Mutating an antibody Fv against a NosD beta helix protein

The target was a bacterial periplasmic copper-binding protein NosD beta helix domain-containing protein, possibly a single domain of it: MNLLRNSVDNQADGIHLDDVTCPGGSASCVVNGNASHHNFSLPIPCHGITLNGTTGYTLTRNVTFNNGENGFENAGIYLVNGATGNTITNNDSSNNLGFGIAASGIGTSGNNIVNNVALFNTSIPGVYADLGEVSGAGPNTWNDNNTCQTETGTVPPGVCNPGEG

The starting heavy and light chains, each numbered sequentially: VH: QVQLQQWGAGLLKPSETLSLTCAVYGVSISYSLWYWIRQPPGKGLEWIGEILGSGNTDYNPSLKSRVTISVDTSKNQFSLKLSSVTAADTAVYYCAREVKIKGKPYGASYLIWGQGTMVTVSS VL: DIQMTQSPSSLSASVGDRVTITCRASQSIDSVLNWYQQKPGKAPKLLIYAASTLKSGVPSRFSGSGSGTDFTLTISSLQPEDFATYYCQQSLFRPWTFGQGTKLEIK

This is the structural model for those sequences.
């Protein structure tokens, strides 16, 4: 299943994939070129794109910004609930009131987060960050080609590359 | 600085396959987004397709049945094939690189272009 | 797909004139709009990104404005080297789309 070139704003939750598994080997399973922004849901967390138990998807060329409300565990891109084997690459997840890109919960592992931009996220420094691996998530692969300033949880130190101006 | 150099045969007969290559200098082709765009003589710019350095592609629906874009990471190159050409495919063909803007507005990008290759399909 | 409509499609002007070219998007693209200059036989060259930010090395007589659906490129005092075709391009939604171009000719 492919989600191509959607624009989502002012929703209680952005783009959401629940318990979908990409058929191995032959199918293109992509969330590509979507914009998800200015989404919020009082008084609960709101995310730009959520992978909830999702397996084997590629998220690329998506833009997620200005999602969520202060104090909540919001994310531009959020992997949760055993999401595994997904590739998050060439996205821009910035200015979200929480995480830029986060993996959360036991079993959320084996995902690759590479070559993304995640800047100016967080509403509570030290609790949220541009990149987060929290609540027992991991291991996931976070490479040093991500442009970000902050990381938290079990994201390896030094993966944020501030990039060239 | 990043530079794109492109080449391929510039004169084709109808039904032949157009084949162009773009070499990338100054940056690894991996994890970046790479474009093919064409411009018929005296006309505007038309997106053909794009490829991530990982091999994932997205094609213009009007051309999708005839287009293949490929990446060769060992040579730091990507390529375009367009099958079954006709005179309507006569154009200057450009390769291009996405450059992401890091800041406001979020998600913004622009293109850095190769020099272009004129491809003429004889009638 | 987002349709980008430029006006005018062609324009004649004299050196020293103030020139304004407009670009309209079929739906809001925030400020995620680029302007390119293209001379005959050459690839497009970026002038302005993010609607109003001049690319390094671009003369200050070029300026851009707008947000949402309506955008303007202005050349405050036209120079001989400015005769070219100008394209707007949105880069918020994929596929990225270009305006049809505005050809600026010497009068």

Nothing was tested at the bench, so all structures and effects on binding are model predictions.

The first step, heavy G107L in CDR-H3, was predicted to be damaging. Gly107 had hydrogen-bonded through its backbone to the target's Asp92. Leucine rested against Asp92 and Phe65 but lost that bond, while heavy Tyr106 came off Phe65 and light Phe93 off the target's Ser7. The side chain probably kept the loop from lying close to the surface, and glycine stayed.

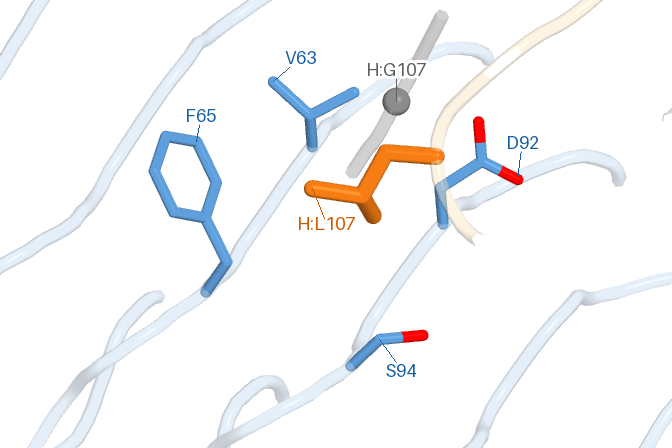
Heavy G107L by the target's Val63, Phe65, Asp92 and Ser94, with the old side chain gray, the new one orange and target residues blue. These views use one predicted model apiece and draw its polar contacts as dashes; only those that persist from model to model count as bonds in the text.

Heavy L52M and light F93Y came together in step 2, and the pair was predicted to be severely damaging. Leu52 in CDR-H2 had lain against the target's Thr60, Arg61 and Asn90, and Phe93 in CDR-L3 against its Ser7 and Ala35. The variant could not be placed reliably on the target. Either the longer, more flexible methionine or the added hydroxyl could have been responsible, and both were dropped.

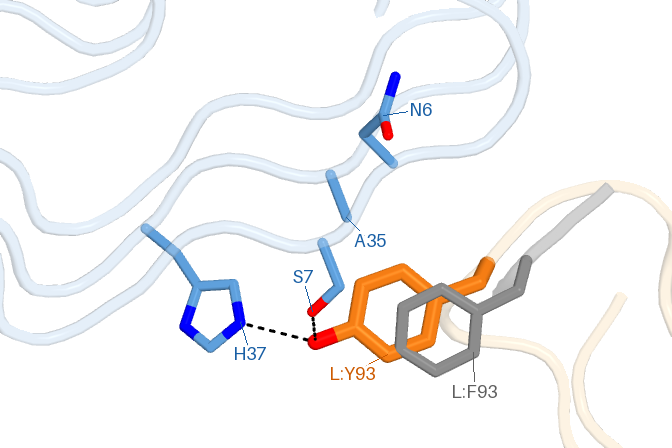
Light F93Y near the target's Asn6, Ser7, Ala35 and His37.

In step 3, heavy Y31T in CDR-H1 was predicted to be tolerated, with no gain. The tyrosine had leaned on the target's Asn115, whereas the shorter threonine held no lasting contact. Elsewhere, heavy Lys102 met the target's Glu164. The ring's contact seemed dispensable, but the starting sequence remained the working design.

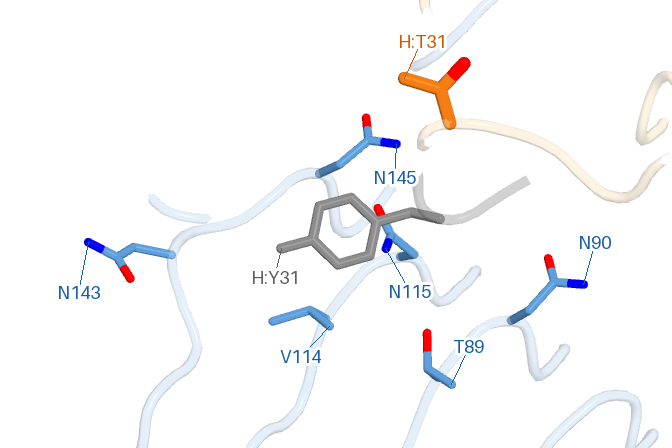
Heavy Y31T with the target's Thr89, Asn90, Asn115 and Asn145.

Step 4 introduced heavy N56R in CDR-H2, which the model predicted to be highly damaging. Asn56 had hydrogen-bonded to the target's Arg61, and with arginine there no dependable binding arrangement emerged. A small neutral partner for Arg61 had become a long side chain of like charge, so repulsion and crowding were both plausible causes. Asparagine was retained.

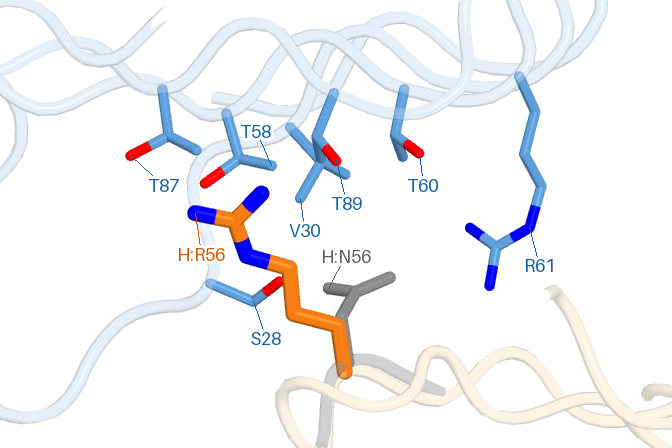
Heavy N56R laid onto the earlier design's pose, near the target's Thr58, Thr60 and Arg61.

Heavy E50D, at the base of CDR-H2, was predicted to be advantageous in step 5. Glu50 had both pressed against the target's Arg61 and formed a salt bridge with it; aspartate kept only the bridge. Heavy Asp58 now lay against Arg61 as Leu52 left it. In CDR-H3, Lys100 reached the target's Val117 and Pro105 replaced Tyr106 on its Phe120, while light Phe93 left Ser7. The shorter acid may have given Arg61 room to settle without sacrificing the charge pair. This became the working design.

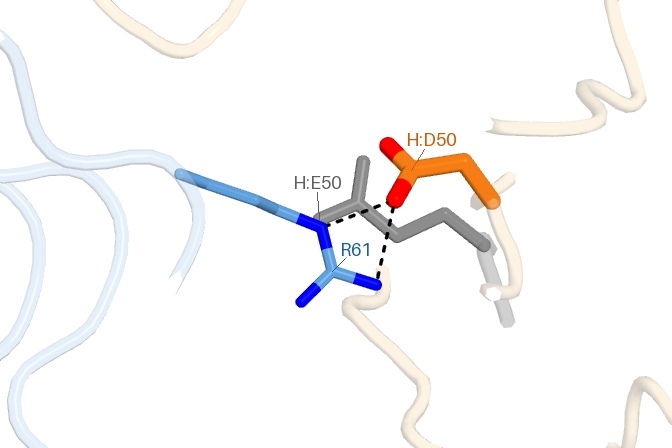
Heavy E50D beside the target's Arg61.

Step 6 was heavy I101P in CDR-H3, also predicted to be advantageous. Isoleucine and proline alike only grazed the target's Glu164. The gains lay elsewhere: heavy Tyr31 rested on and hydrogen-bonded to the target's Asp144, and heavy Lys100 hydrogen-bonded to its Asn90. Proline restricts the backbone, so it may have held the loop in a shape that seated the Fv better. It was carried forward alongside Asp50.

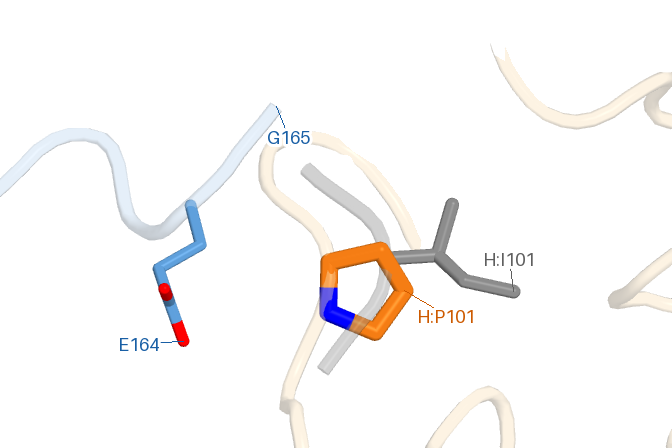
Heavy I101P near the target's Glu164 and Gly165.

For light S31N in CDR-L1, step 7, the prediction was that it would be tolerated. Neither serine nor asparagine engaged the target consistently. A hydrogen bond appeared between heavy Tyr106 and the target's Asn95, but the design fared about the same and serine stayed.

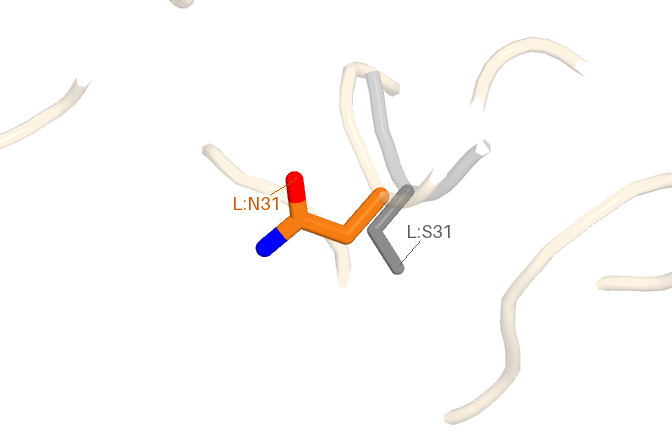
Light S31N, with no target residue close enough to draw.

Step 8 combined heavy Y31K and T57I, and was predicted to be tolerated without improving matters. By now Tyr31 had a backbone hydrogen bond to the target's Asn115, its bond to Asp144, and close contact with Asp144 and Asn145. Lysine exchanged these for a salt bridge to Asp144. At position 57 in CDR-H2, isoleucine merely brushed Arg61, as threonine had. Neither mutation was kept.

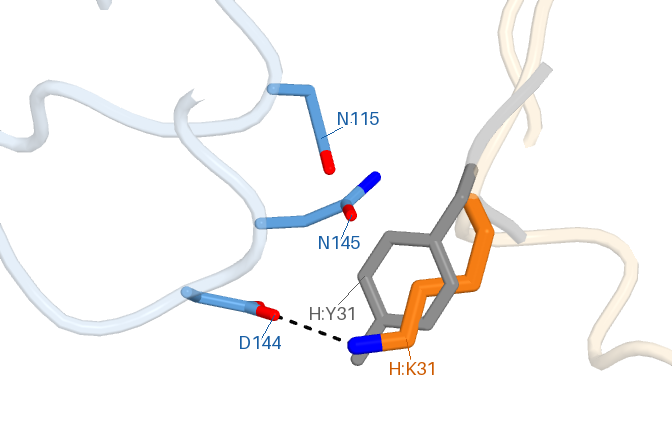
Heavy Y31K with the target's Asn115, Asp144 and Asn145.

Heavy Y31R, tried alone in step 9, was likewise predicted to be tolerated. Arginine formed a salt bridge with the target's Asp144 and stayed against Asn145, but gave up the tyrosine's bond to Asn115, and heavy Lys100 lost its bond to Asn90. With threonine, lysine and arginine all accepted, the position looked permissive, perhaps because an exposed charge pair gains little over contact with water. Tyrosine remained.

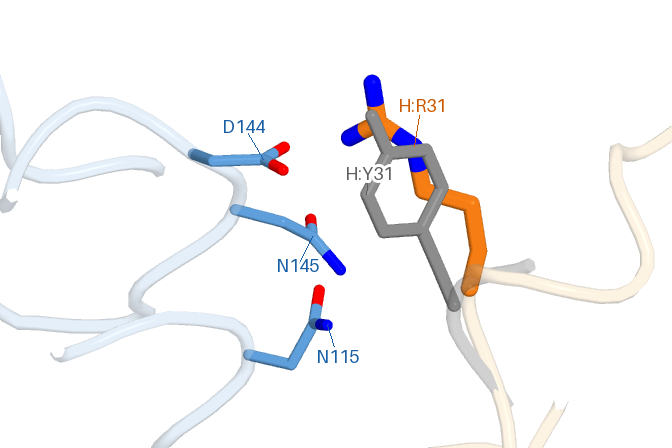
Heavy Y31R with the target's Asn115, Asp144 and Asn145.

In step 10, heavy T57E and K102A were together predicted to be advantageous. Lys102 in CDR-H3, which had begun the run on the target's Thr147, now stretched along Pro162 to Gly165, with a main-chain hydrogen bond to Glu164. Alanine kept that bond and the contact with Gly163, so the long side chain was apparently unnecessary. Glu57, like threonine, hardly touched Arg61, although a nearby negative charge could have suited it. The contacts did not explain the gain or show which mutation earned it. Both entered the working design.

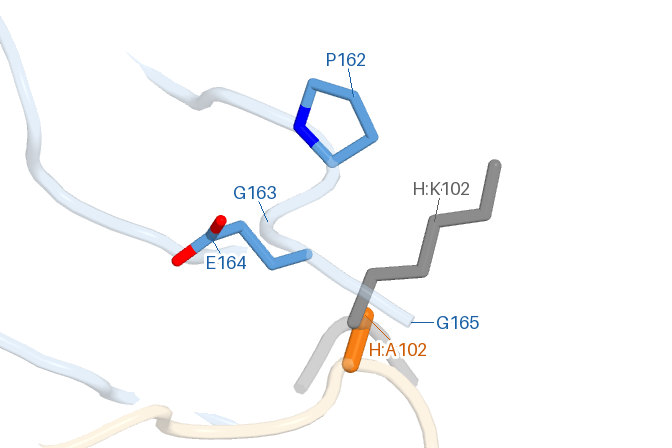
Heavy K102A along the target's Pro162, Gly163, Glu164 and Gly165.

The model predicted heavy K100Y, step 11, to be strongly damaging. Tyrosine kept the lysine's contact with the target's Val117 and added a main-chain hydrogen bond to Glu164, but the Fv shifted on the target and heavy Tyr31 no longer leaned on Asn115. A rigid ring may not have fitted where a slender, flexible chain had, and the lost charge could also have mattered. Lysine stayed.

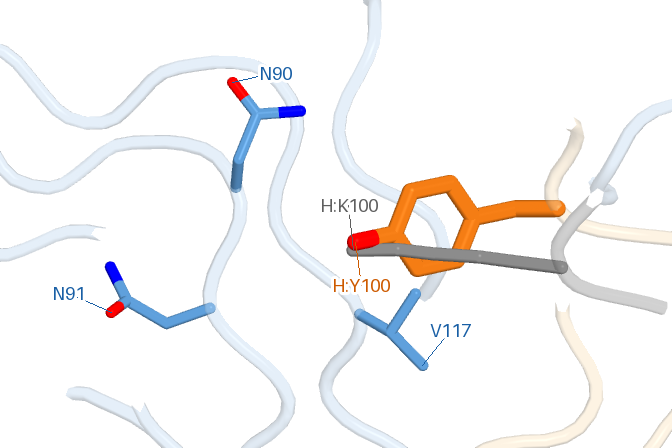
Heavy K100Y near the target's Asn90, Asn91 and Val117.

Step 12, heavy G103K in CDR-H3, was predicted to be tolerated, leaving the working design as it was. Glycine had skimmed the target's Phe120, and lysine made only glancing contact with Phe120, Glu164 and Gly165. Light Phe93 regained Ser7. The lysine formed no salt bridge with Glu164 and probably faced mostly solvent.

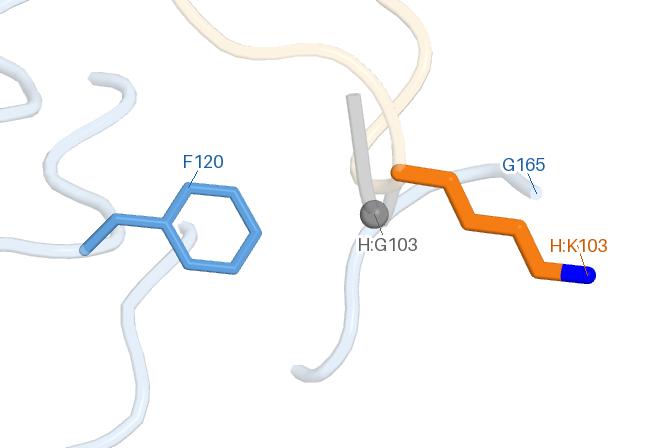
Heavy G103K near the target's Phe120 and Gly165.

When step 13 paired heavy G103K with light S31N, the combination was predicted to be tolerated too. Lys103 again only brushed the target, at Phe120 and Glu164, and Asn31 found no regular partner. Mutations that had been neutral separately were neutral together, and neither was adopted.

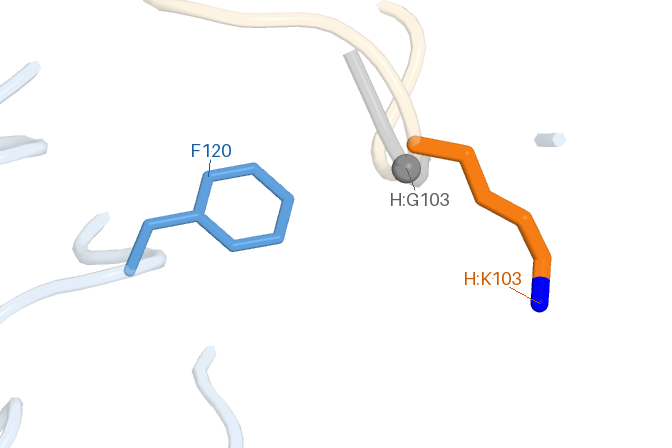
Heavy G103K near the target's Phe120.

Light D30E in CDR-L1, step 14, was predicted to be tolerated, with little net change. Aspartate had scarcely reached the target's Phe65, whereas the longer glutamate lay against it, as light Phe93 now did. Heavy Lys100 gained a main-chain hydrogen bond to the target's Glu164, and heavy Tyr106 a bond to its Asn95. Why the added contacts brought no benefit was unclear, though an acid is a poor partner for a nonpolar ring. Aspartate stayed.

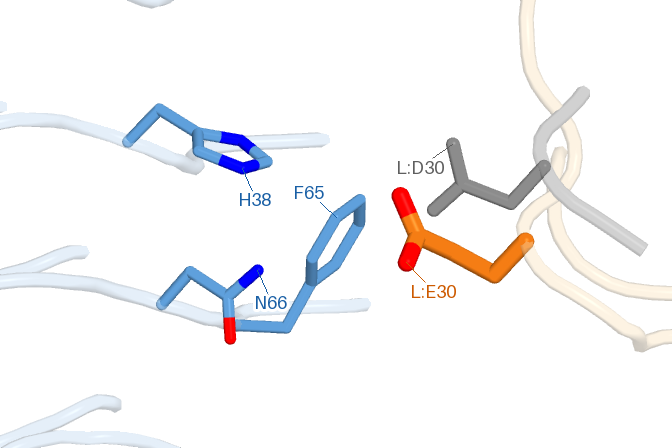
Light D30E with the target's His38, Phe65 and Asn66.

Step 15 joined heavy D50E to G103V, a pairing predicted to be damaging. Glutamate kept the salt bridge and again pressed on the target's Arg61, while Val103 only grazed its Leu119 and Phe120. Heavy Lys100 settled on Asn90 and Lys104 on Phe120, but heavy Leu33 lost Asn90. The result agreed with the earlier preference for aspartate, although the branched valine might also have strained the loop. Both were discarded.

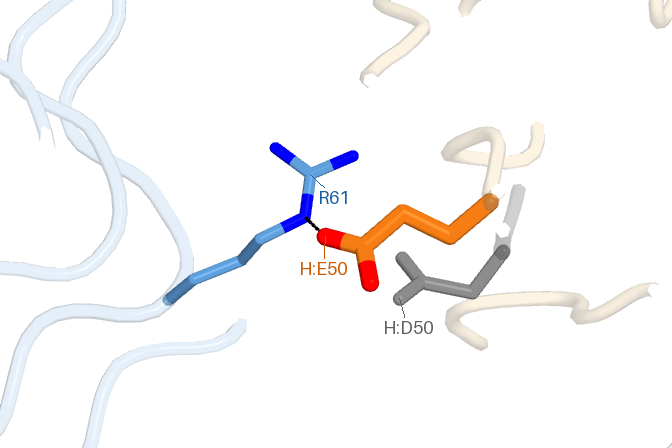
Heavy D50E beside the target's Arg61.

Heavy L52R, in step 16, was predicted to be severely damaging. Leucine had been resting on the target's Asn90, and the arginine variant had no trustworthy placement. A positive charge so near the target's Arg61 was a likely problem. Given the earlier methionine variant, the site may also have disfavored long side chains, though methionine was never tried alone. Leucine was kept.

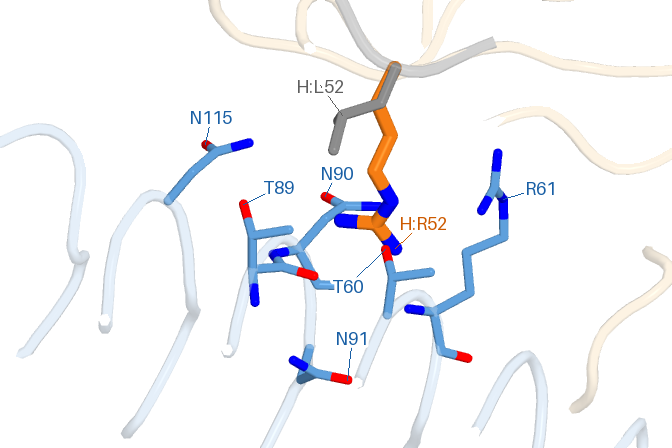
Heavy L52R laid onto the earlier design's pose, near the target's Thr60, Arg61, Asn90 and Asn115.

Step 17 made heavy Y59Q in CDR-H2, which was predicted to be tolerated. Tyrosine and glutamine each only skirted the target's Arg5, and heavy Leu33 lost its contact with Asn90. The position appeared peripheral, and the mutation was not taken up.

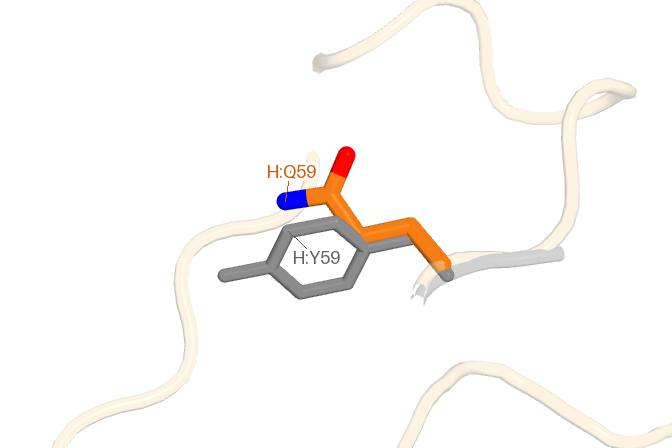
Heavy Y59Q, with no target residue close enough to draw.

The best design was therefore the one from step 10, carrying heavy E50D, T57E, I101P and K102A with an unchanged light chain. It was predicted to be far better than the start, and its interface was modelled with confidence.

Its sequence: VH: QVQLQQWGAGLLKPSETLSLTCAVYGVSISYSLWYWIRQPPGKGLEWIGDILGSGNEDYNPSLKSRVTISVDTSKNQFSLKLSSVTAADTAVYYCAREVKPAGKPYGASYLIWGQGTMVTVSS VL: DIQMTQSPSSLSASVGDRVTITCRASQSIDSVLNWYQQKPGKAPKLLIYAASTLKSGVPSRFSGSGSGTDFTLTISSLQPEDFATYYCQQSLFRPWTFGQGTKLEIK

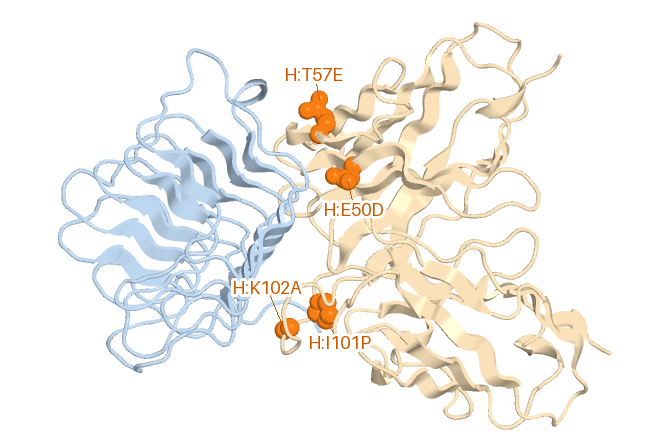
The final complex, with the target pale blue, the binder pale orange and side chains that differ from the start as orange spheres.

The predictions favored acidic and compact side chains around the target's Arg61: heavy Asp50 for the salt bridge, Asn56 for hydrogen bonds, and Leu33 and Leu52 against neighboring Asn90. Heavy Asp58 also touched Arg61 while pairing with the target's Arg5 and hydrogen-bonding to Asn32. In the light chain, Leu92, Phe93 and Arg94 covered the target's Phe65, Ala35, and Gly33 and Arg61, respectively.

In heavy CDR-H3, they favored Gly107 for its backbone bond to the target's Asp92, a slender Lys100 on Val117, and proline at 101. Tyr106 lay on Phe65 and Asn95, while Glu164 took a salt bridge from Arg97 and a main-chain bond from position 102, where alanine sufficed. The substitutions tried at heavy 31 and 59 and light 30 and 31 made little difference. The changes to avoid were arginine at heavy 52 or 56, a large side chain at 107 and an aromatic ring at 100, even where the added bulk made new contacts.